Scientist: The target is a KfrB domain-containing protein from Neisseria gonorrhoeae: MEAEKQRVLVLNKQHLFETEKDGKWITQAVKPAPANMKPGIYLLHTAKSPQDSVRYEGQIVFQNDSYVYQKTRQSIVTYPCPLSAPVPSVGEVV

The starting design is a nanobody: EVQLVESGGGLVQAGGSLRLSCAASGSISSAHAVGWYRQAPGKQRVVVASINSGGITYYSNSVKGRFTISRDNAKNTVYLQMNSLKPEDTAVYYCWLLSRGLTLYWGQGTQVTVSS

In silico complex, binder last:
Amino acid sequence: MEAEKQRVLVLNKQHLFETEKDGKWITQAVKPAPANMKPGIYLLHTAKSPQDSVRYEGQIVFQNDSYVYQKTRQSIVTYPCPLSAPVPSVGEVV
Amino acid sequence: EVQLVESGGGLVQAGGSLRLSCAASGSISSAHAVGWYRQAPGKQRVVVASINSGGITYYSNSVKGRFTISRDNAKNTVYLQMNSLKPEDTAVYYCWLLSRGLTLYWGQGTQVTVSS
């Protein structure tokens, strides 16, 4: 079974988490977008694990119960991070 | 920089138990989270269990009720107690630490093999 495609769409000051089913994007959650998050599409399913001991700089664009997603210059990096204590928050540049 | 060394892996029959240990060179109490990955042959590395700085735990559905993560902050050590082991638990297990600056560290891993 192929991995489910997931994205964040930032549009009209809204942060839309979407998943793809049968060729269609379906909105799963909507939250206000942080003011410093650029409108556009962030393809979460393209995220890569970080290299060991390497620090990446970029903005946090999404978090779920297990992972945090950071947009770097040209890619998305994902980190294991339990939901109940999410620091940094979505929109924070680290 | 944090170095992590896993131990406690080995060969065990299905239904058996193992306890993995992970010694850290830096303070685990100051990290966002510590936890365990596993990687079976030919598969992607996946999160098995984690514990954050506030003590909140996470377990993947495949290990809930069978595995327990814990930590000893004074010893800078993370543990994974694995009970009721199944052949599908066979993998290399990696301890990981996520720093507050989002630097991820992991060790070389320890092999767990569960025979039927």

How does it sit?

Colleague: Numbering each chain sequentially, CDR3 supplies much of the interface. Its W96, L98, L102 and L104 gather around target Y79 and P80, while the backbones of L104 and framework W106 hydrogen-bond to target S53 and D52, respectively. CDR1 and CDR2 reach the target loop from P82 to V87. All structures and binding outcomes here are computed, not measured.

Scientist: Is N52Y+L104I an upgrade?

Colleague: No, a predicted downgrade. In the incumbent, our best design so far, N52 meets target P82 and A85, and L104 lies against target P50 and P80. The variant cannot be placed reliably. Tyrosine's bulk or isoleucine's branching near the backbone could be responsible.

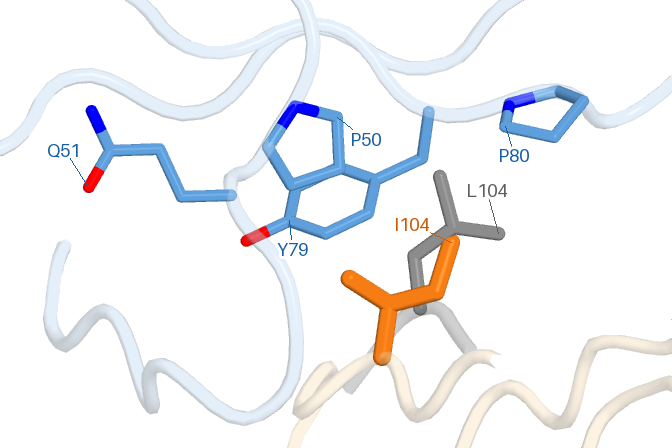
L104I near target P50, Y79 and P80, with the old side chain gray, the new one orange and target residues blue. Here and below, any dashes link polar atoms that lie close in one sampled model; only those that persist from model to model count as bonds in the text.

Scientist: Is W96Y+G101Y+Y105A a gain-of-affinity substitution set?

Colleague: No, predicted affinity is about unchanged. Y96 keeps the contact with target P80 and adds a hydrogen bond to its backbone, and Y101 rests on target R55, which glycine only grazed. However, A105 largely lets go of target S53, and hydrogen bonds to target S66 and D52 disappear. Gains and losses may cancel, so the incumbent stays.

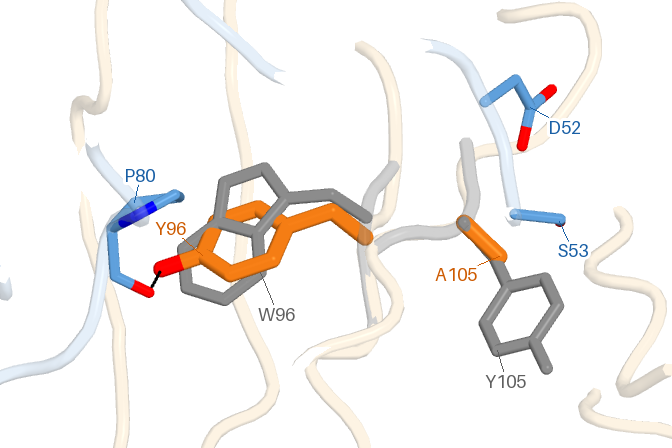
Y105A and W96Y with target D52, S53 and P80.

Scientist: Does L98S+G101Q retain, exceed or fall short of the incumbent's binding?

Colleague: It falls short in the prediction, and its placement is uncertain. L98 gave target Y79 and C81 a hydrophobic partner that small, polar serine would replace poorly, although glutamine at 101 may share the blame.

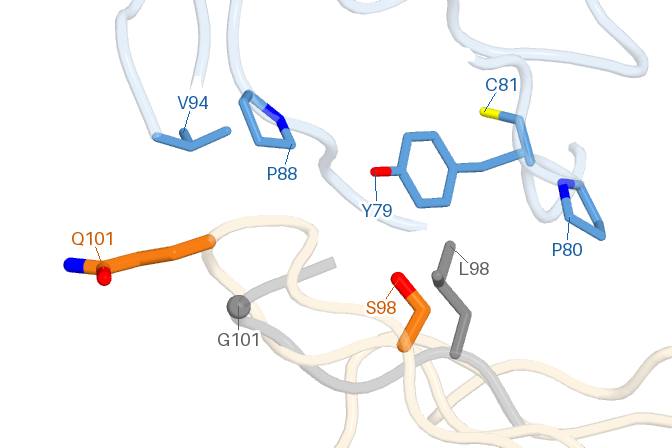
L98S and G101Q with target Y79, P80, C81, P88 and V94.

Scientist: Would you expect L102V to help this binder engage the target?

Colleague: No, it should hinder engagement, and no dependable binding arrangement emerges. L102 touches target Y79 and P88. Valine is also hydrophobic but shorter and branched closer to the backbone, so reach and shape probably matter here.

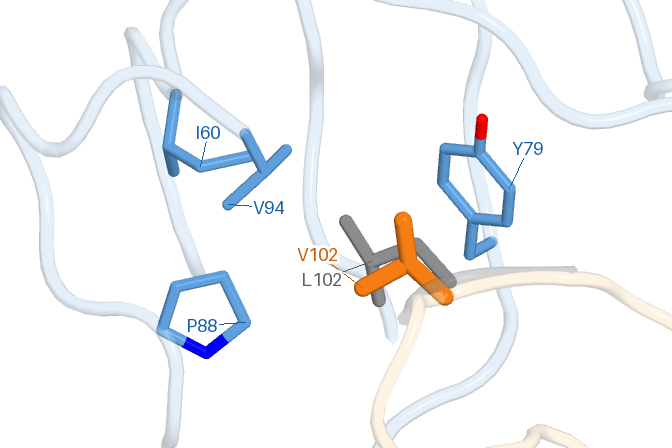
L102V, laid onto the earlier design's pose, with target I60, Y79, P88 and V94.

Scientist: Is Y58A+W96Y+L102I an upgrade?

Colleague: No, a computed downgrade, again without a trustworthy placement. Alanine removes the hydroxyl that bonded to target S66, and the side chains facing target P80 and Y79 both change. Isoleucine branches like valine, making 102 a suspect, but this trial cannot isolate it.

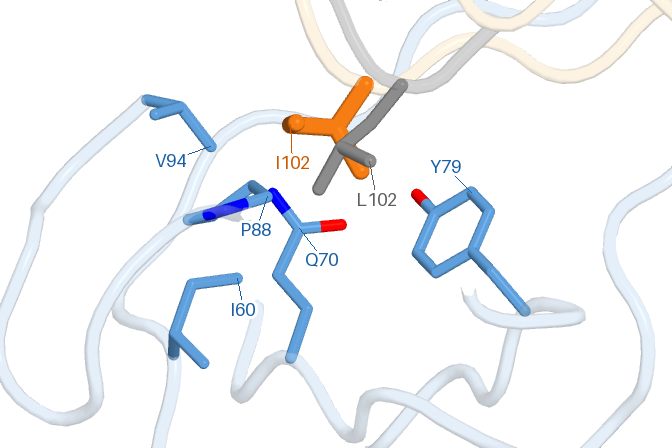
L102I with target I60, Q70, Y79, P88 and V94.

Scientist: Is G101P a gain-of-affinity substitution?

Colleague: Yes, predicted affinity improves greatly, and this becomes the incumbent. Proline settles against target R55, where glycine made only glancing contact. That outweighs binder A33 leaving target P82 and binder Y58 losing its hydrogen bond. Tyrosine also reached R55, in a combination with no net gain, so I suspect proline additionally stiffens CDR3 in a useful shape.

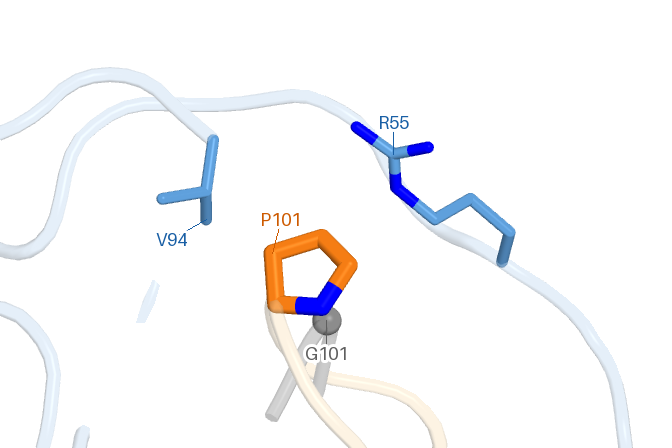
G101P with target R55 and V94.

Scientist: How does I56G+Y105H compare with the incumbent?

Colleague: It exceeds it in predicted binding, so both substitutions carry forward. H105 keeps tyrosine's contact with target S53 and adds a hydrogen bond, a sensible pairing of imidazole with a polar residue. I56 only brushed target S84, so glycine gives up little. Either change could supply the gain.

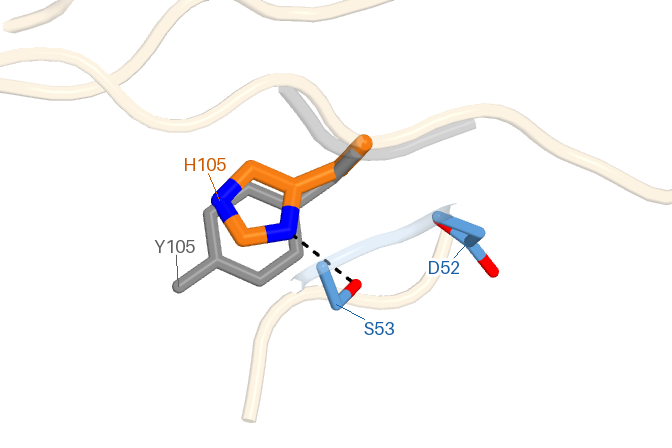
Y105H with target D52 and S53.

Scientist: Would you expect T103L to help?

Colleague: No, it should hinder engagement. Threonine touches target S53, while leucine extends to target V54 and R55 as well. The contacts don't explain the loss, and touching more residues is evidently no guarantee.

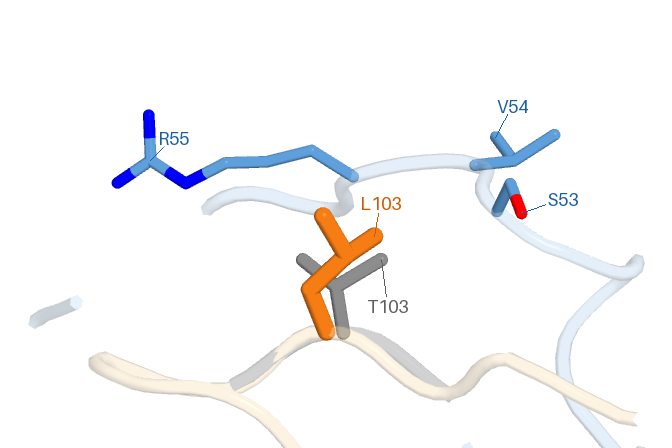
T103L with target S53, V54 and R55.

Scientist: Is N52P+R100M+P101F an upgrade?

Colleague: No, a large predicted downgrade. P52 keeps target P82 but trades A85 for S84, M100 loses arginine's faint contact with target P86, and F101 still meets target R55. Moving a proline from CDR3 to CDR2 could disturb both loops, though no single cause is established.

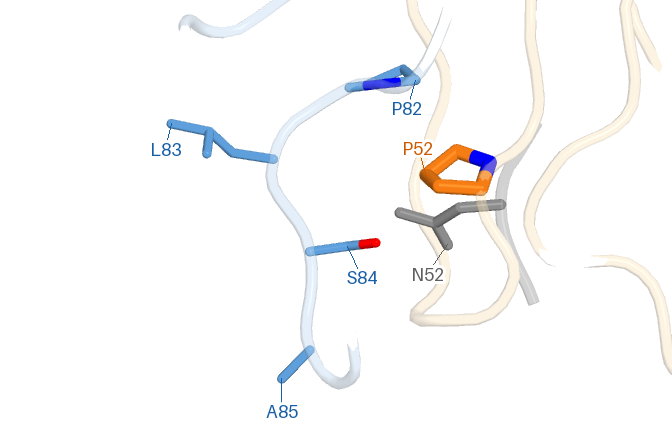
N52P with target P82, L83, S84 and A85.

Scientist: Is H32Y a gain-of-affinity substitution?

Colleague: No, modelled affinity is essentially unchanged, so the incumbent keeps histidine. H32 touches target V87 and hydrogen-bonds to the backbone of target P86. Tyrosine gives up that bond and spreads across P86, V87 and P88, apparently an even exchange.

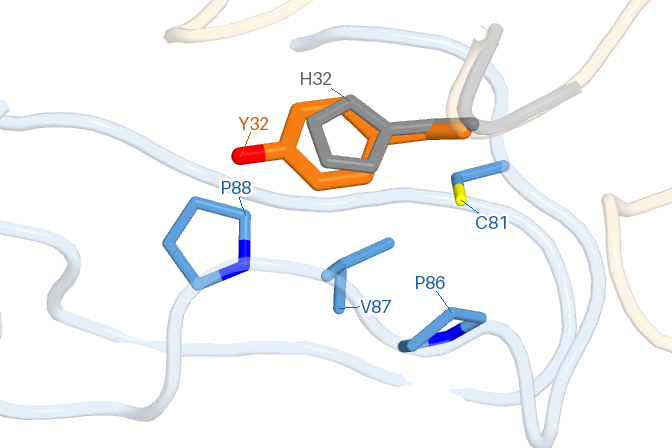
H32Y with target C81, P86, V87 and P88.

Scientist: Does L104A retain the incumbent's binding?

Colleague: It falls short, by prediction. Alanine preserves the backbone hydrogen bond to target S53 and the contact with target P50, but cannot reach target P80. Contacts with target Y67, A85 and Q51 also slip. Leucine probably helps seat the binder by bridging the two prolines.

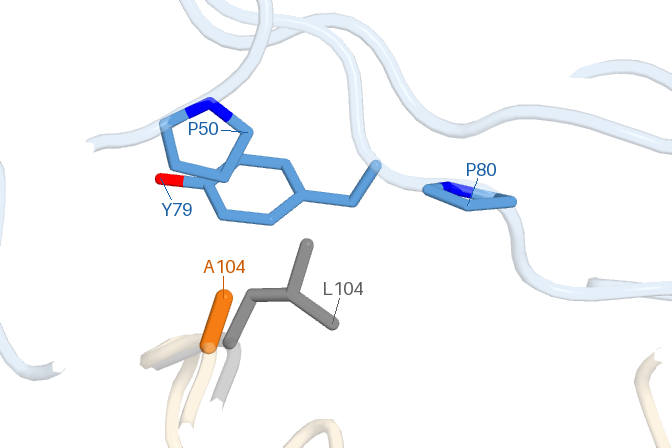
L104A with target P50, Y79 and P80.

Scientist: Would you expect Y58L to help engagement?

Colleague: Yes, it should help, and it joins the incumbent. Leucine cannot make tyrosine's hydrogen bond to target S66, but still touches that residue and adds target P82. Binder P101 also gains target V94, while binder V47 loses target Y67. Nonpolar contact with the proline ring seems worth more than the bond.

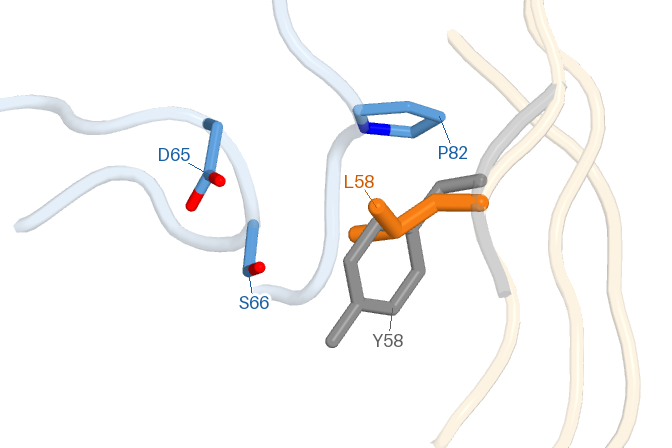
Y58L with target D65, S66 and P82.

Scientist: Is H32Y+S50G+T103I an upgrade?

Colleague: Yes, a predicted upgrade, and all three are kept. Y32 again swaps a hydrogen bond for ring contact along target P86 to P88. G50 withdraws from target P82, and I103 adds target R55 to S53. Isoleucine shares threonine's branching, which might suit 103 better than leucine's shape. H32Y alone was neutral earlier, but the credit here cannot be divided.

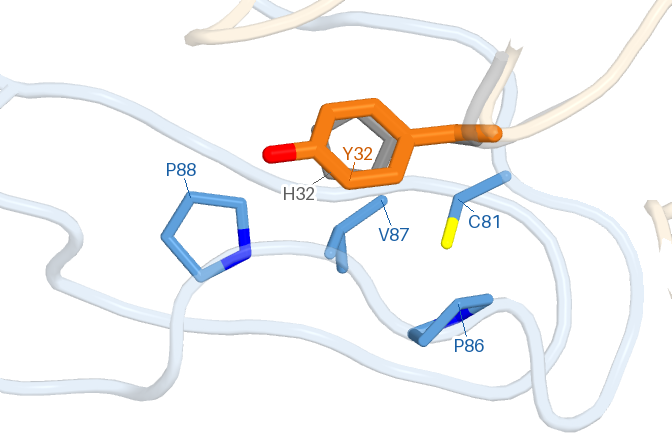
H32Y with target C81, P86, V87 and P88.

Scientist: Is L98F+L104F a gain-of-affinity pair?

Colleague: No, it sharply reduces predicted affinity. F98 adds target C81 to Y79, and F104 adds target Y79 while keeping leucine's contacts and backbone bond. Two new rings beside the same tyrosine may crowd it, though the contacts alone don't show that.

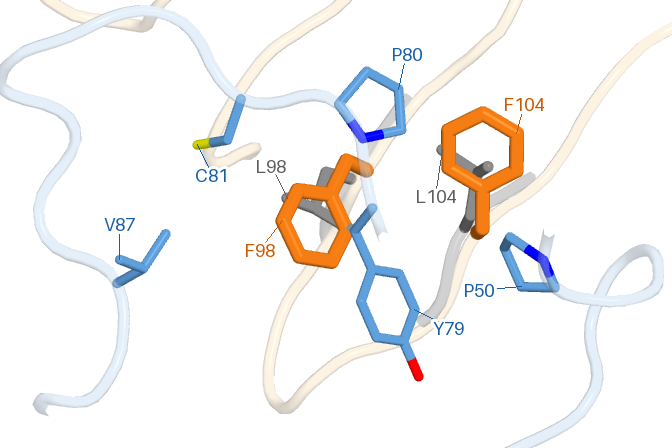
L104F and L98F with target P50, Y79, P80, C81 and V87.

Scientist: Where does L98F+P101I+L102F stand against the incumbent?

Colleague: Its computed binding falls short. F98 again reaches target C81, and F102 extends beyond target Y79 and V94 to I60, Q70 and P88. Meanwhile I101 only skims target R55. Losing proline may outweigh the wider coverage, or the rings may fit poorly.

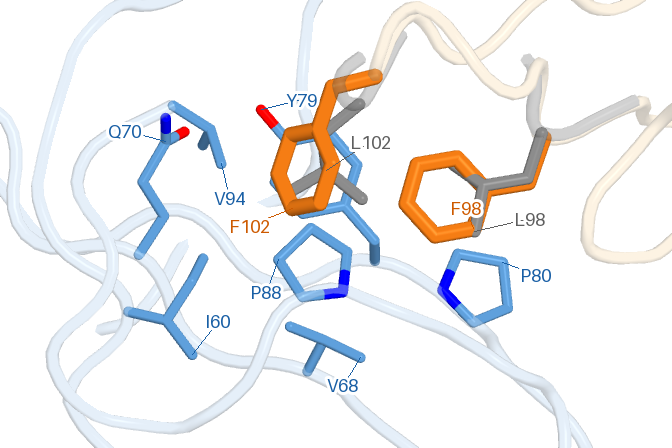
L102F and L98F with target I60, V68, Q70, Y79, P80, P88 and V94.

Scientist: Would you expect G56I+P101G+H105Y to help?

Colleague: No, it should hinder engagement severely. These reversions undo two earlier gains. G101 nearly loses target R55, Y105 drops the hydrogen bond to target S53, and I56 offers only fleeting contact with target P82 to S84. The result supports those earlier substitutions as a group.

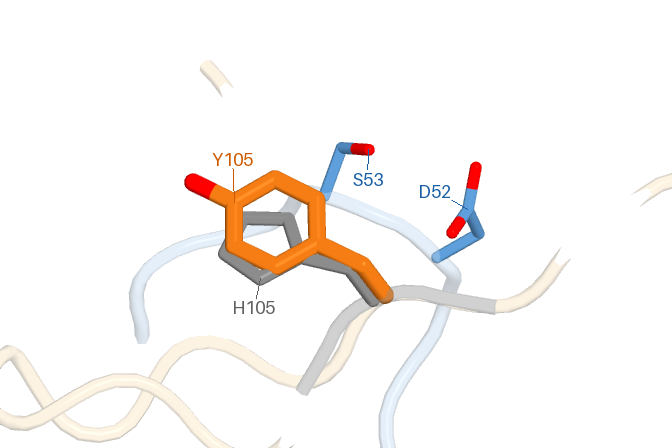
H105Y with target D52 and S53.

Scientist: Which design comes out best overall?

Colleague: The one carrying H32Y+S50G+I56G+Y58L+G101P+T103I+Y105H. It is predicted to bind far better than the start, with a confidently modelled interface.

Its sequence is: EVQLVESGGGLVQAGGSLRLSCAASGSISSAYAVGWYRQAPGKQRVVVAGINSGGGTLYSNSVKGRFTISRDNAKNTVYLQMNSLKPEDTAVYYCWLLSRPLILHWGQGTQVTVSS

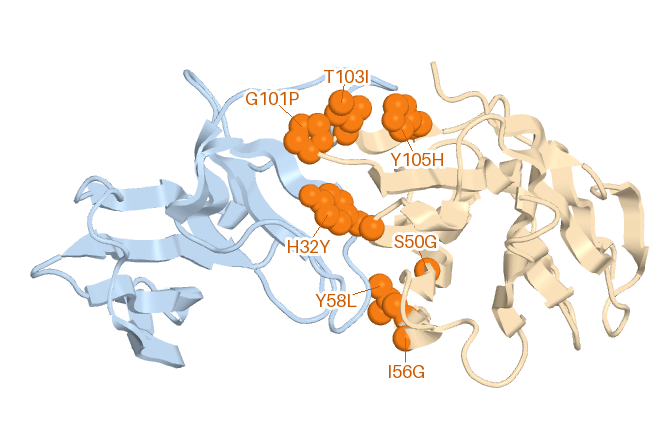
The whole final complex, with the target pale blue, the binder pale orange and side chains that differ from the start as orange spheres.

Scientist: So what does this target want from a binder?

Colleague: The predictions favor a hydrophobic CDR3 core around target Y79 and P80, with W96 and leucines at 98, 102 and 104. Shortening 102 or 104 costs predicted binding on its own, and every variant putting phenylalanine at those leucine positions fares worse, although always with other changes.

Proline at binder 101, beside target R55, gives the clearest single gain, and leucine at 58 helps against target S66 and P82. At the polar edge, the favored design keeps backbone bonds from binder 104 and 106 to target S53 and D52, with H105 also bonding to S53. Binder 32 accepts histidine or tyrosine, and N52 is best left in place on present evidence. The glycines at 50 and 56, like H105 and I103, have support only in combination.

The predictions argue against leucine at 103, against giving up P101, and against adding bulk simply to touch more of the target.